The target was a YwqK family antitoxin from a Verrucomicrobiota toxin-antitoxin system.

Target sequence: MGLLFSGCDEGVEEGSPRNNQAANDWNGTLAEKEEIFIENLEGNVTVLRIRDGNKPFTGKVTIHGSNGEQRVFRYREGKKHGLCTIRDTAGARTETNYLHGVEHGLHVQFGRDGKERFRWRYVNGKMTQEKK

Starting nanobody, numbered sequentially: QVQLQESGGGLVQAGGSLRLSCAAAGRTFILSAMGWFRQAPGKEREFVGTMYWRDGNTYYADSVKGRFIISRDNAKNTVYLQMNSLKPEDTAVYYCAASREGNILEEFYDYWGQGTQVTVSS

Every structure and binding outcome here came from prediction, and nothing was measured.

## Candidate 1

With Ile30 to Arg and Tyr52 to Arg, the nanobody came out far behind the starting design in the prediction. Ile30 in CDR1 had made no steady contact, while Tyr52 in CDR2 had grazed target His107, Trp120 and Tyr122. The candidate could not be placed reliably, leaving no new contacts to explain the loss.

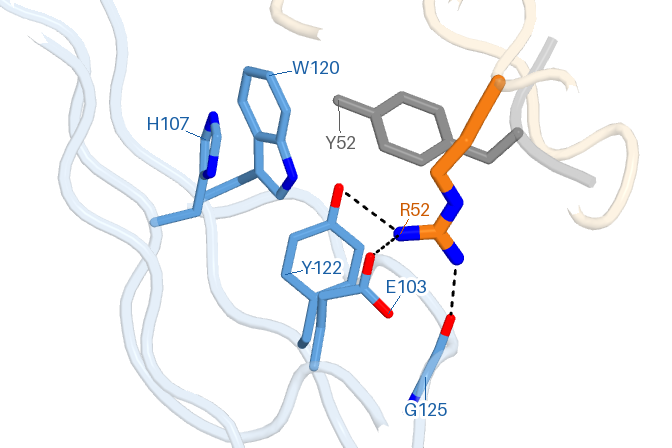
Tyr52 to Arg (old side chain gray, new orange), with target Glu103, His107, Trp120 and Tyr122 in blue. Dashes in these pictures mark polar contacts in a single prediction; only those that persist from model to model count as bonds in the text.

## Candidate 2

Tyr52 to Arg with Arg100 to Gly came out behind in the prediction. Arg52 formed a salt bridge with target Glu103 and a hydrogen bond to Tyr122. In CDR3, Gly100 gave up a salt bridge with target Glu34 but escaped the like charge of Lys33. The binder's Arg54 and Asp55 also lost contacts, which may have offset the gains.

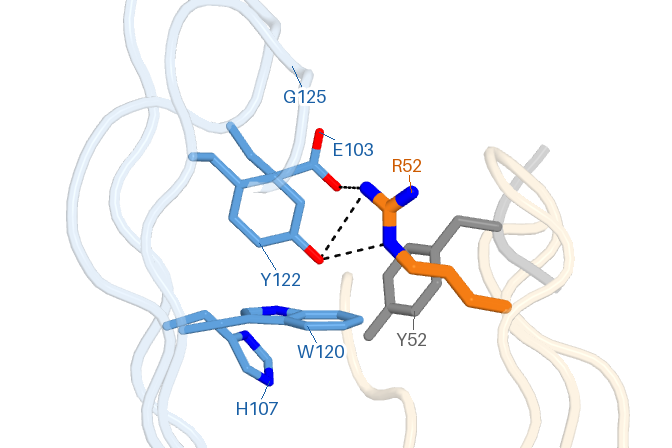
Tyr52 to Arg, with target Glu103, Tyr122 and Gly125.

## Candidate 3

Leu105 to Val and Phe108 to Val left the prediction about level, and the starting design remained the current lead. Phe108 had covered target Ile86, Arg87 and Asp88, whereas Val108 met Arg71 and Ile86. Position 105, previously in only light contact, now rested on target Asp88, perhaps compensating for the missing ring.

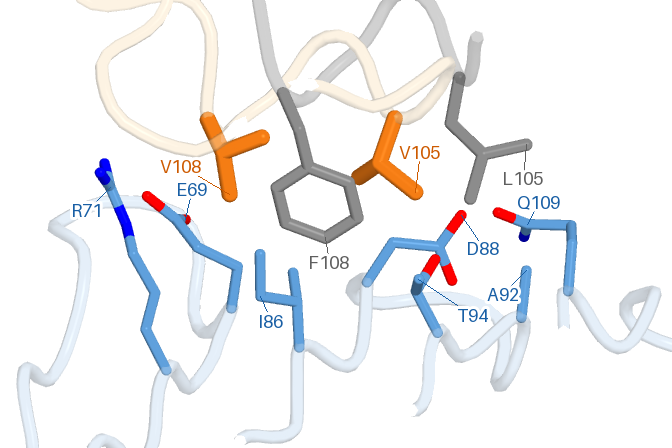
Phe108 to Val and Leu105 to Val, with target Arg71, Ile86 and Asp88.

## Candidate 4

Pairing Phe29 to Tyr with Arg100 to Ala put the candidate behind in the prediction. Tyr29 added a hydrogen bond to target Asn40 but stopped packing against Glu39, and Ala100 could not keep the salt bridge to target Glu34. Either edit could have been responsible.

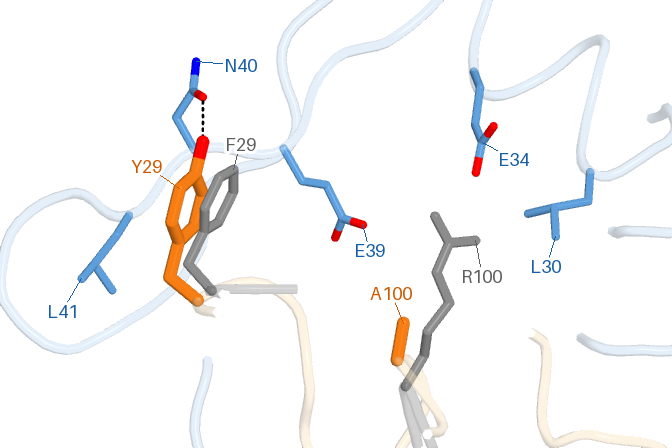
Phe29 to Tyr and Arg100 to Ala, with target Glu34, Glu39 and Asn40.

## Candidate 5

Arg54 to Ile and Tyr59 to His came out far behind in the prediction, without a dependable pose. Arg54 had paired with target Glu103 and hydrogen-bonded to the backbone of Asn44, neither of which an isoleucine side chain can do. Tyr59 had no steady contact, though its edit could also have mattered.

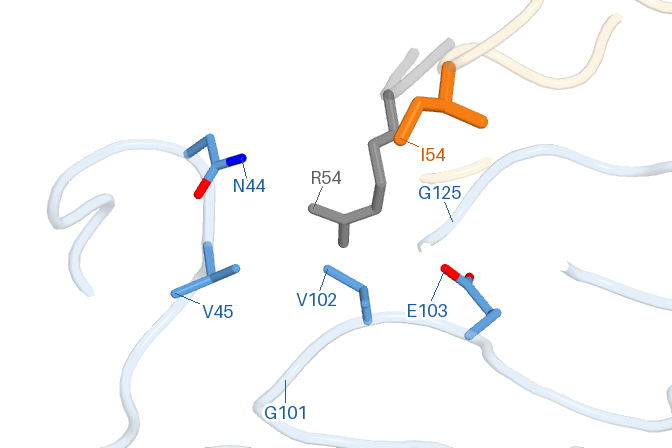
Arg54 to Ile, with target Asn44, Val102, Glu103 and Gly125.

## Candidate 6

After Phe29 to Leu and Leu105 to Asn, the design fell far behind in the prediction. Phe29 had lain across target Glu39, Asn40 and Leu41, and Leu105 had brushed target Ala92 and Gln109. No convincing pose emerged, possibly because both edits reduced the nonpolar surface available for packing.

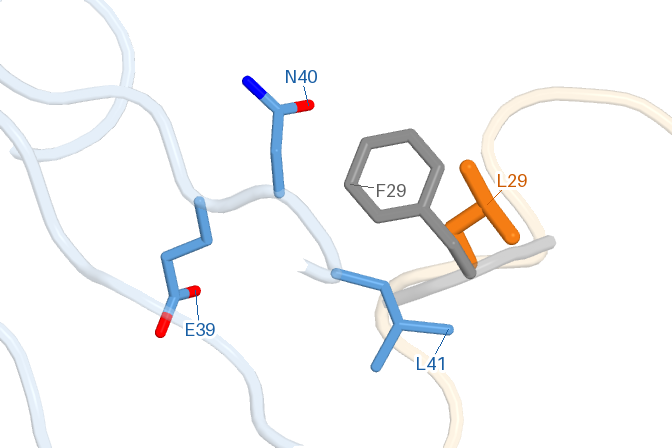
Phe29 to Leu, with target Glu39, Asn40 and Leu41.

## Candidate 7

Met34 to Ile with Arg100 to Gly came out ahead in the prediction and became the current lead. Binder position 34 had no steady contact before or after. Gly100 shed both the attraction to target Glu34 and the repulsion from Lys33, while the binder's Phe108 gained packing on target Arg71. Since Gly100 had also appeared in a losing candidate, the accompanying edit seemed to matter, but the contacts did not show how Ile34 might help.

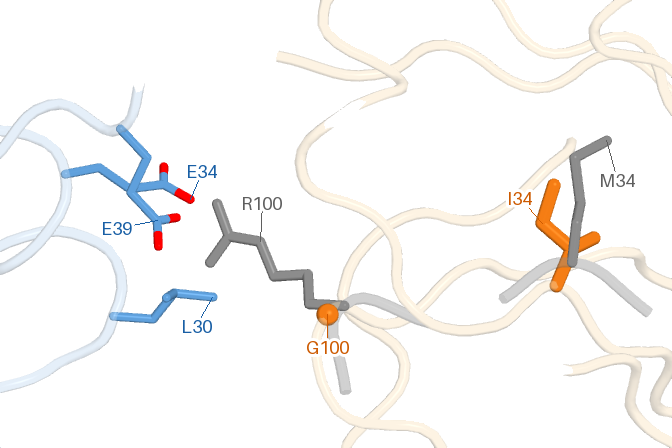
Arg100 to Gly and Met34 to Ile, with target Leu30, Glu34 and Glu39.

## Candidate 8

Leu31 to Ile and Tyr52 to Arg landed far behind the current lead in the prediction. Neither side chain at 31 engaged the target steadily. Tyr52 had by now been packing on target His107 and Trp120, with a hydrogen bond to the histidine. Arg52 turned to target Glu103 and Tyr122 instead, and the pose shifted. Leaving that aromatic patch uncovered may have cost more than the salt bridge returned.

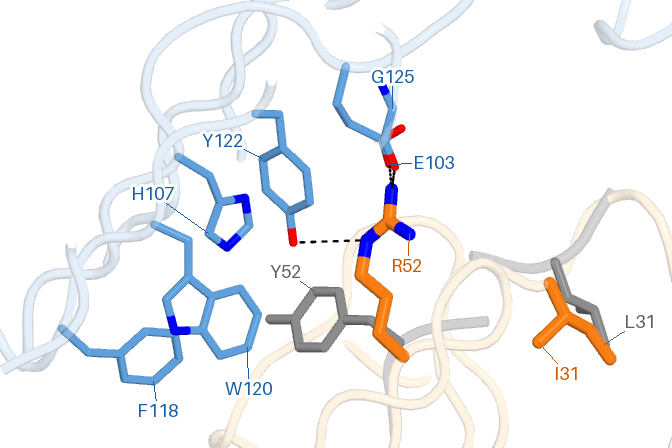
Tyr52 to Arg and Leu31 to Ile, with target Glu103, His107, Trp120 and Tyr122.

## Candidate 9

The candidate carrying Arg27 to Pro and Phe108 to Asn came out far behind in the prediction and had no reliable placement. Arg27 had hydrogen-bonded to target Asn40 and the backbone of Glu39, and Phe108 had lain against target Glu69, Arg71, Ile86 and Arg87. Two separate anchors were probably lost at once.

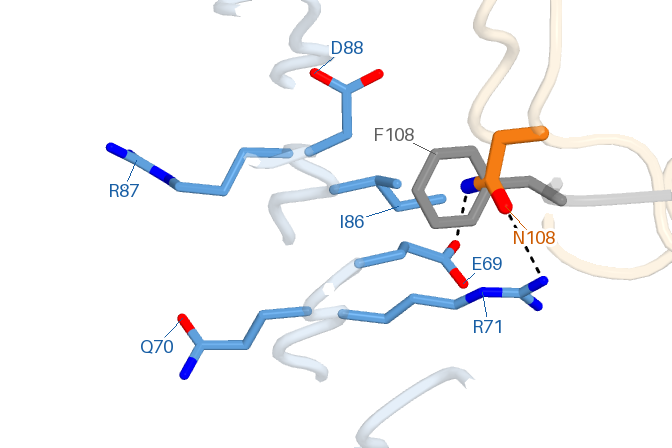
Phe108 to Asn, with target Glu69, Arg71, Ile86 and Arg87.

## Candidate 10

Tyr52 to Arg with Gly102 to Trp came out ahead in the prediction, and both edits were kept. Arg52 again left target His107 and Trp120, this time for a salt bridge with Glu103, packing on Tyr122 and a hydrogen bond to the backbone of Gly125. Where Gly102 had hardly made contact, Trp102 spread over target His107, Phe118 and Trp120.

The large indole plausibly covered the patch that Tyr52 vacated, which would explain why Arg52 fared better here, although Trp102 was never tried alone. The binder's Glu101 also exchanged its salt bridge with target Arg71 for one with Lys80 and a hydrogen bond to Tyr98.

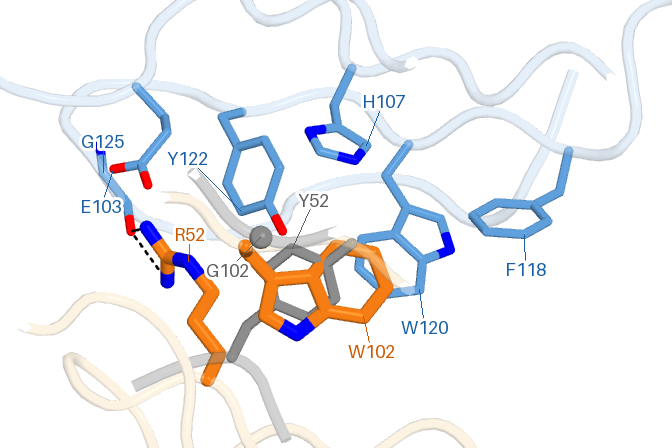
Tyr52 to Arg and Gly102 to Trp, with target Glu103, His107, Phe118 and Trp120.

## Candidate 11

Ser99 to Ala and Leu105 to Ile moved the design ahead in the prediction, making it the current lead. Position 99 remained without steady contact. Ile105 kept the leucine's packing on target Ala92 and Arg93 and traded Ile86 for Asp88. The backbones of binder Trp102 and Ile104 gained hydrogen bonds to target His107 and Gln109, respectively, suggesting that the pair of edits seated CDR3 better.

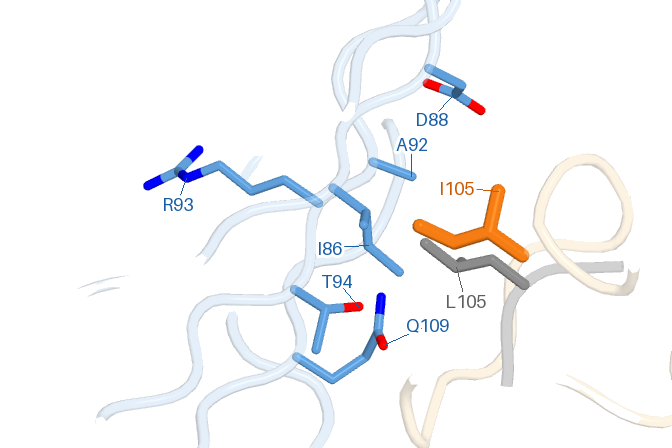
Leu105 to Ile, with target Ile86, Asp88, Ala92 and Arg93.

## Candidate 12

With Arg54 to Leu and Asp55 to Met, the candidate came out far behind in the prediction. Leu54 lost the arginine's packing on target Gly125, and Met55, like the aspartate, only skimmed the surface. These small local changes hardly explained the drop, but the binder's Asn57, Trp102 and Ile105 also lost contacts, suggesting a wider disturbance.

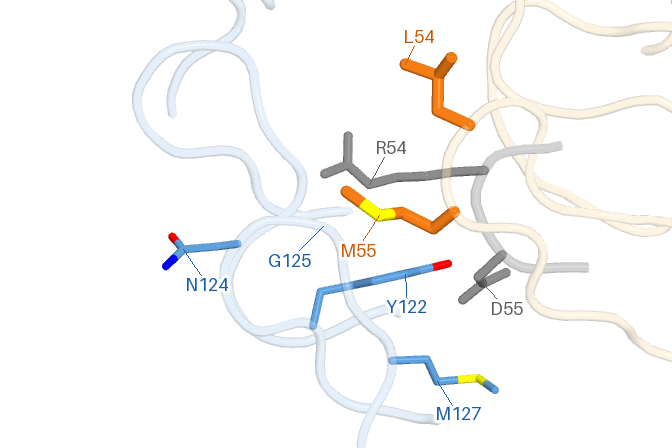
Asp55 to Met and Arg54 to Leu, with target Tyr122, Gly125 and Met127.

## Candidate 13

Phe29 to Tyr and Phe108 to Ile finished behind in the prediction. Tyr29 again added a hydrogen bond to target Asn40. Ile108 held target Glu69, Arg71 and Ile86 but no longer reached Gln70, Arg87 or Asp88, and the recently gained CDR3 backbone hydrogen bonds disappeared. The ring's broader coverage may have mattered in this lead, though Tyr29 could have shared the blame.

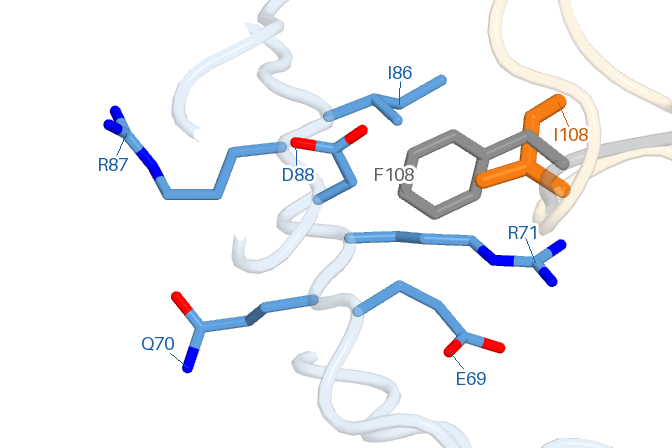
Phe108 to Ile, with target Gln70, Arg71, Ile86, Arg87 and Asp88.

## Candidate 14

Combining Arg54 to Gly with Asn57 to Gln left the design behind in the prediction. Gln57 preserved the packing on target Trp120 and Met127, but Gly54 lost touch with target Gly125, and the backbone of binder Ile104 lost its bond to target Gln109. Glycine may also have loosened CDR2.

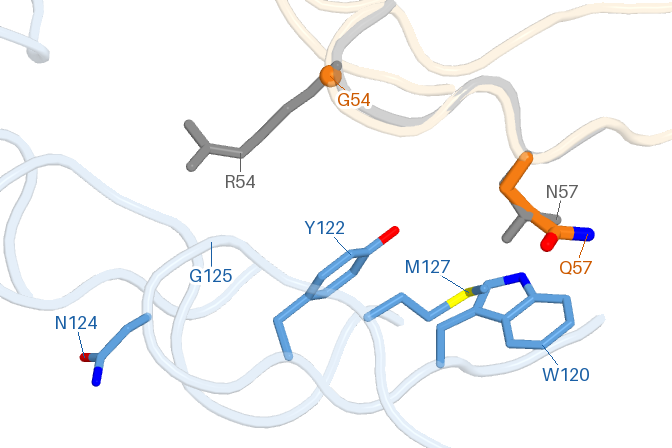
Asn57 to Gln and Arg54 to Gly, with target Trp120, Gly125 and Met127.

## Candidate 15

Asn57 to Met and Glu101 to Asn came out far behind in the prediction. Met57 retained target Met127 but lost Trp120. Asn101 still lay against target Phe73 and Ile86, but the shorter, neutral side chain lacked the salt bridge to Lys80 and the hydrogen bond to Tyr98, a likely part of the cost.

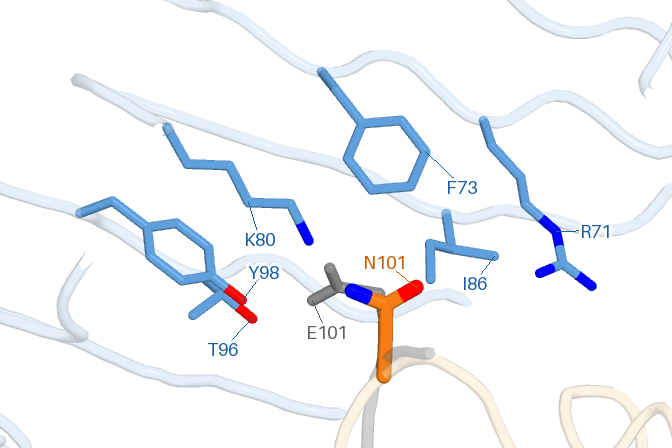
Glu101 to Asn, with target Phe73, Lys80, Ile86 and Tyr98.

## Candidate 16

Arg27 to Tyr together with Arg52 to Asn put the candidate far behind in the prediction. Tyr27 lost the hydrogen bonds to target Glu39 and Asn40. Asn52 merely grazed target Tyr122, giving up Glu103 and Gly125. Both sites appeared to suit arginine's reach and hydrogen-bond donors, though their effects could not be separated.

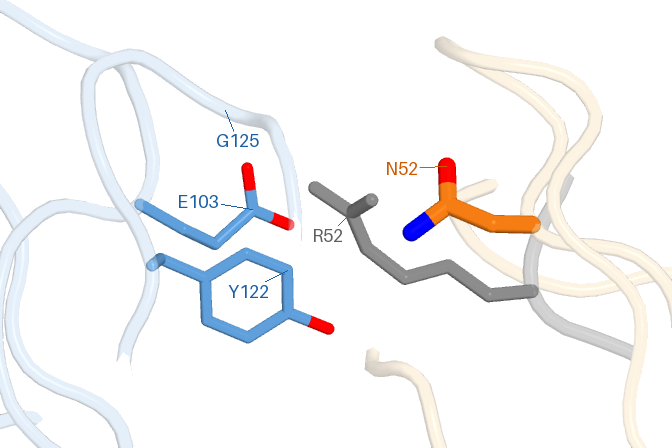
Arg52 to Asn, with target Glu103, Tyr122 and Gly125.

## What the predictions favored

Candidate 11 was the best overall, far ahead of the start in the prediction. It carried Met34 to Ile, Tyr52 to Arg, Ser99 to Ala, Arg100 to Gly, Gly102 to Trp and Leu105 to Ile.

Final sequence: QVQLQESGGGLVQAGGSLRLSCAAAGRTFILSAIGWFRQAPGKEREFVGTMRWRDGNTYYADSVKGRFIISRDNAKNTVYLQMNSLKPEDTAVYYCAAAGEWNIIEEFYDYWGQGTQVTVSS

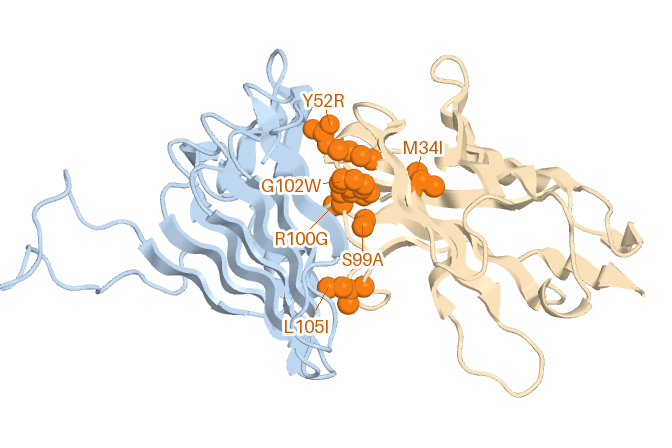
The final complex, with the target pale blue, the binder pale orange and side chains that differ from the start as orange spheres.

The predictions favored a CDR3 laying nonpolar side chains across the target's strands: Trp102 on target His107, Phe118 and Trp120, isoleucines at 104 and 105, and Phe108 over target Arg71 and Ile86. Acidic binder residues at 101, 107 and 110 complemented target Lys80, Arg112 and Arg71, respectively. In CDR2, Arg52 facing target Glu103 was favored only alongside Trp102, while the binder's Arg54 and Asn57 supplied packing. In CDR1, Arg27 and Phe29 held the target strand from Glu39 to Leu41.

Because edits came in pairs, the cautions remained inferences. The predictions went against uncovering the target's aromatic patch, neutralizing binder Glu101, placing asparagine at 105 or 108, and replacing the binder's Arg27, Phe29 or Arg54. They favored adding a salt bridge or hydrogen bond where the neighboring packing could be kept or replaced.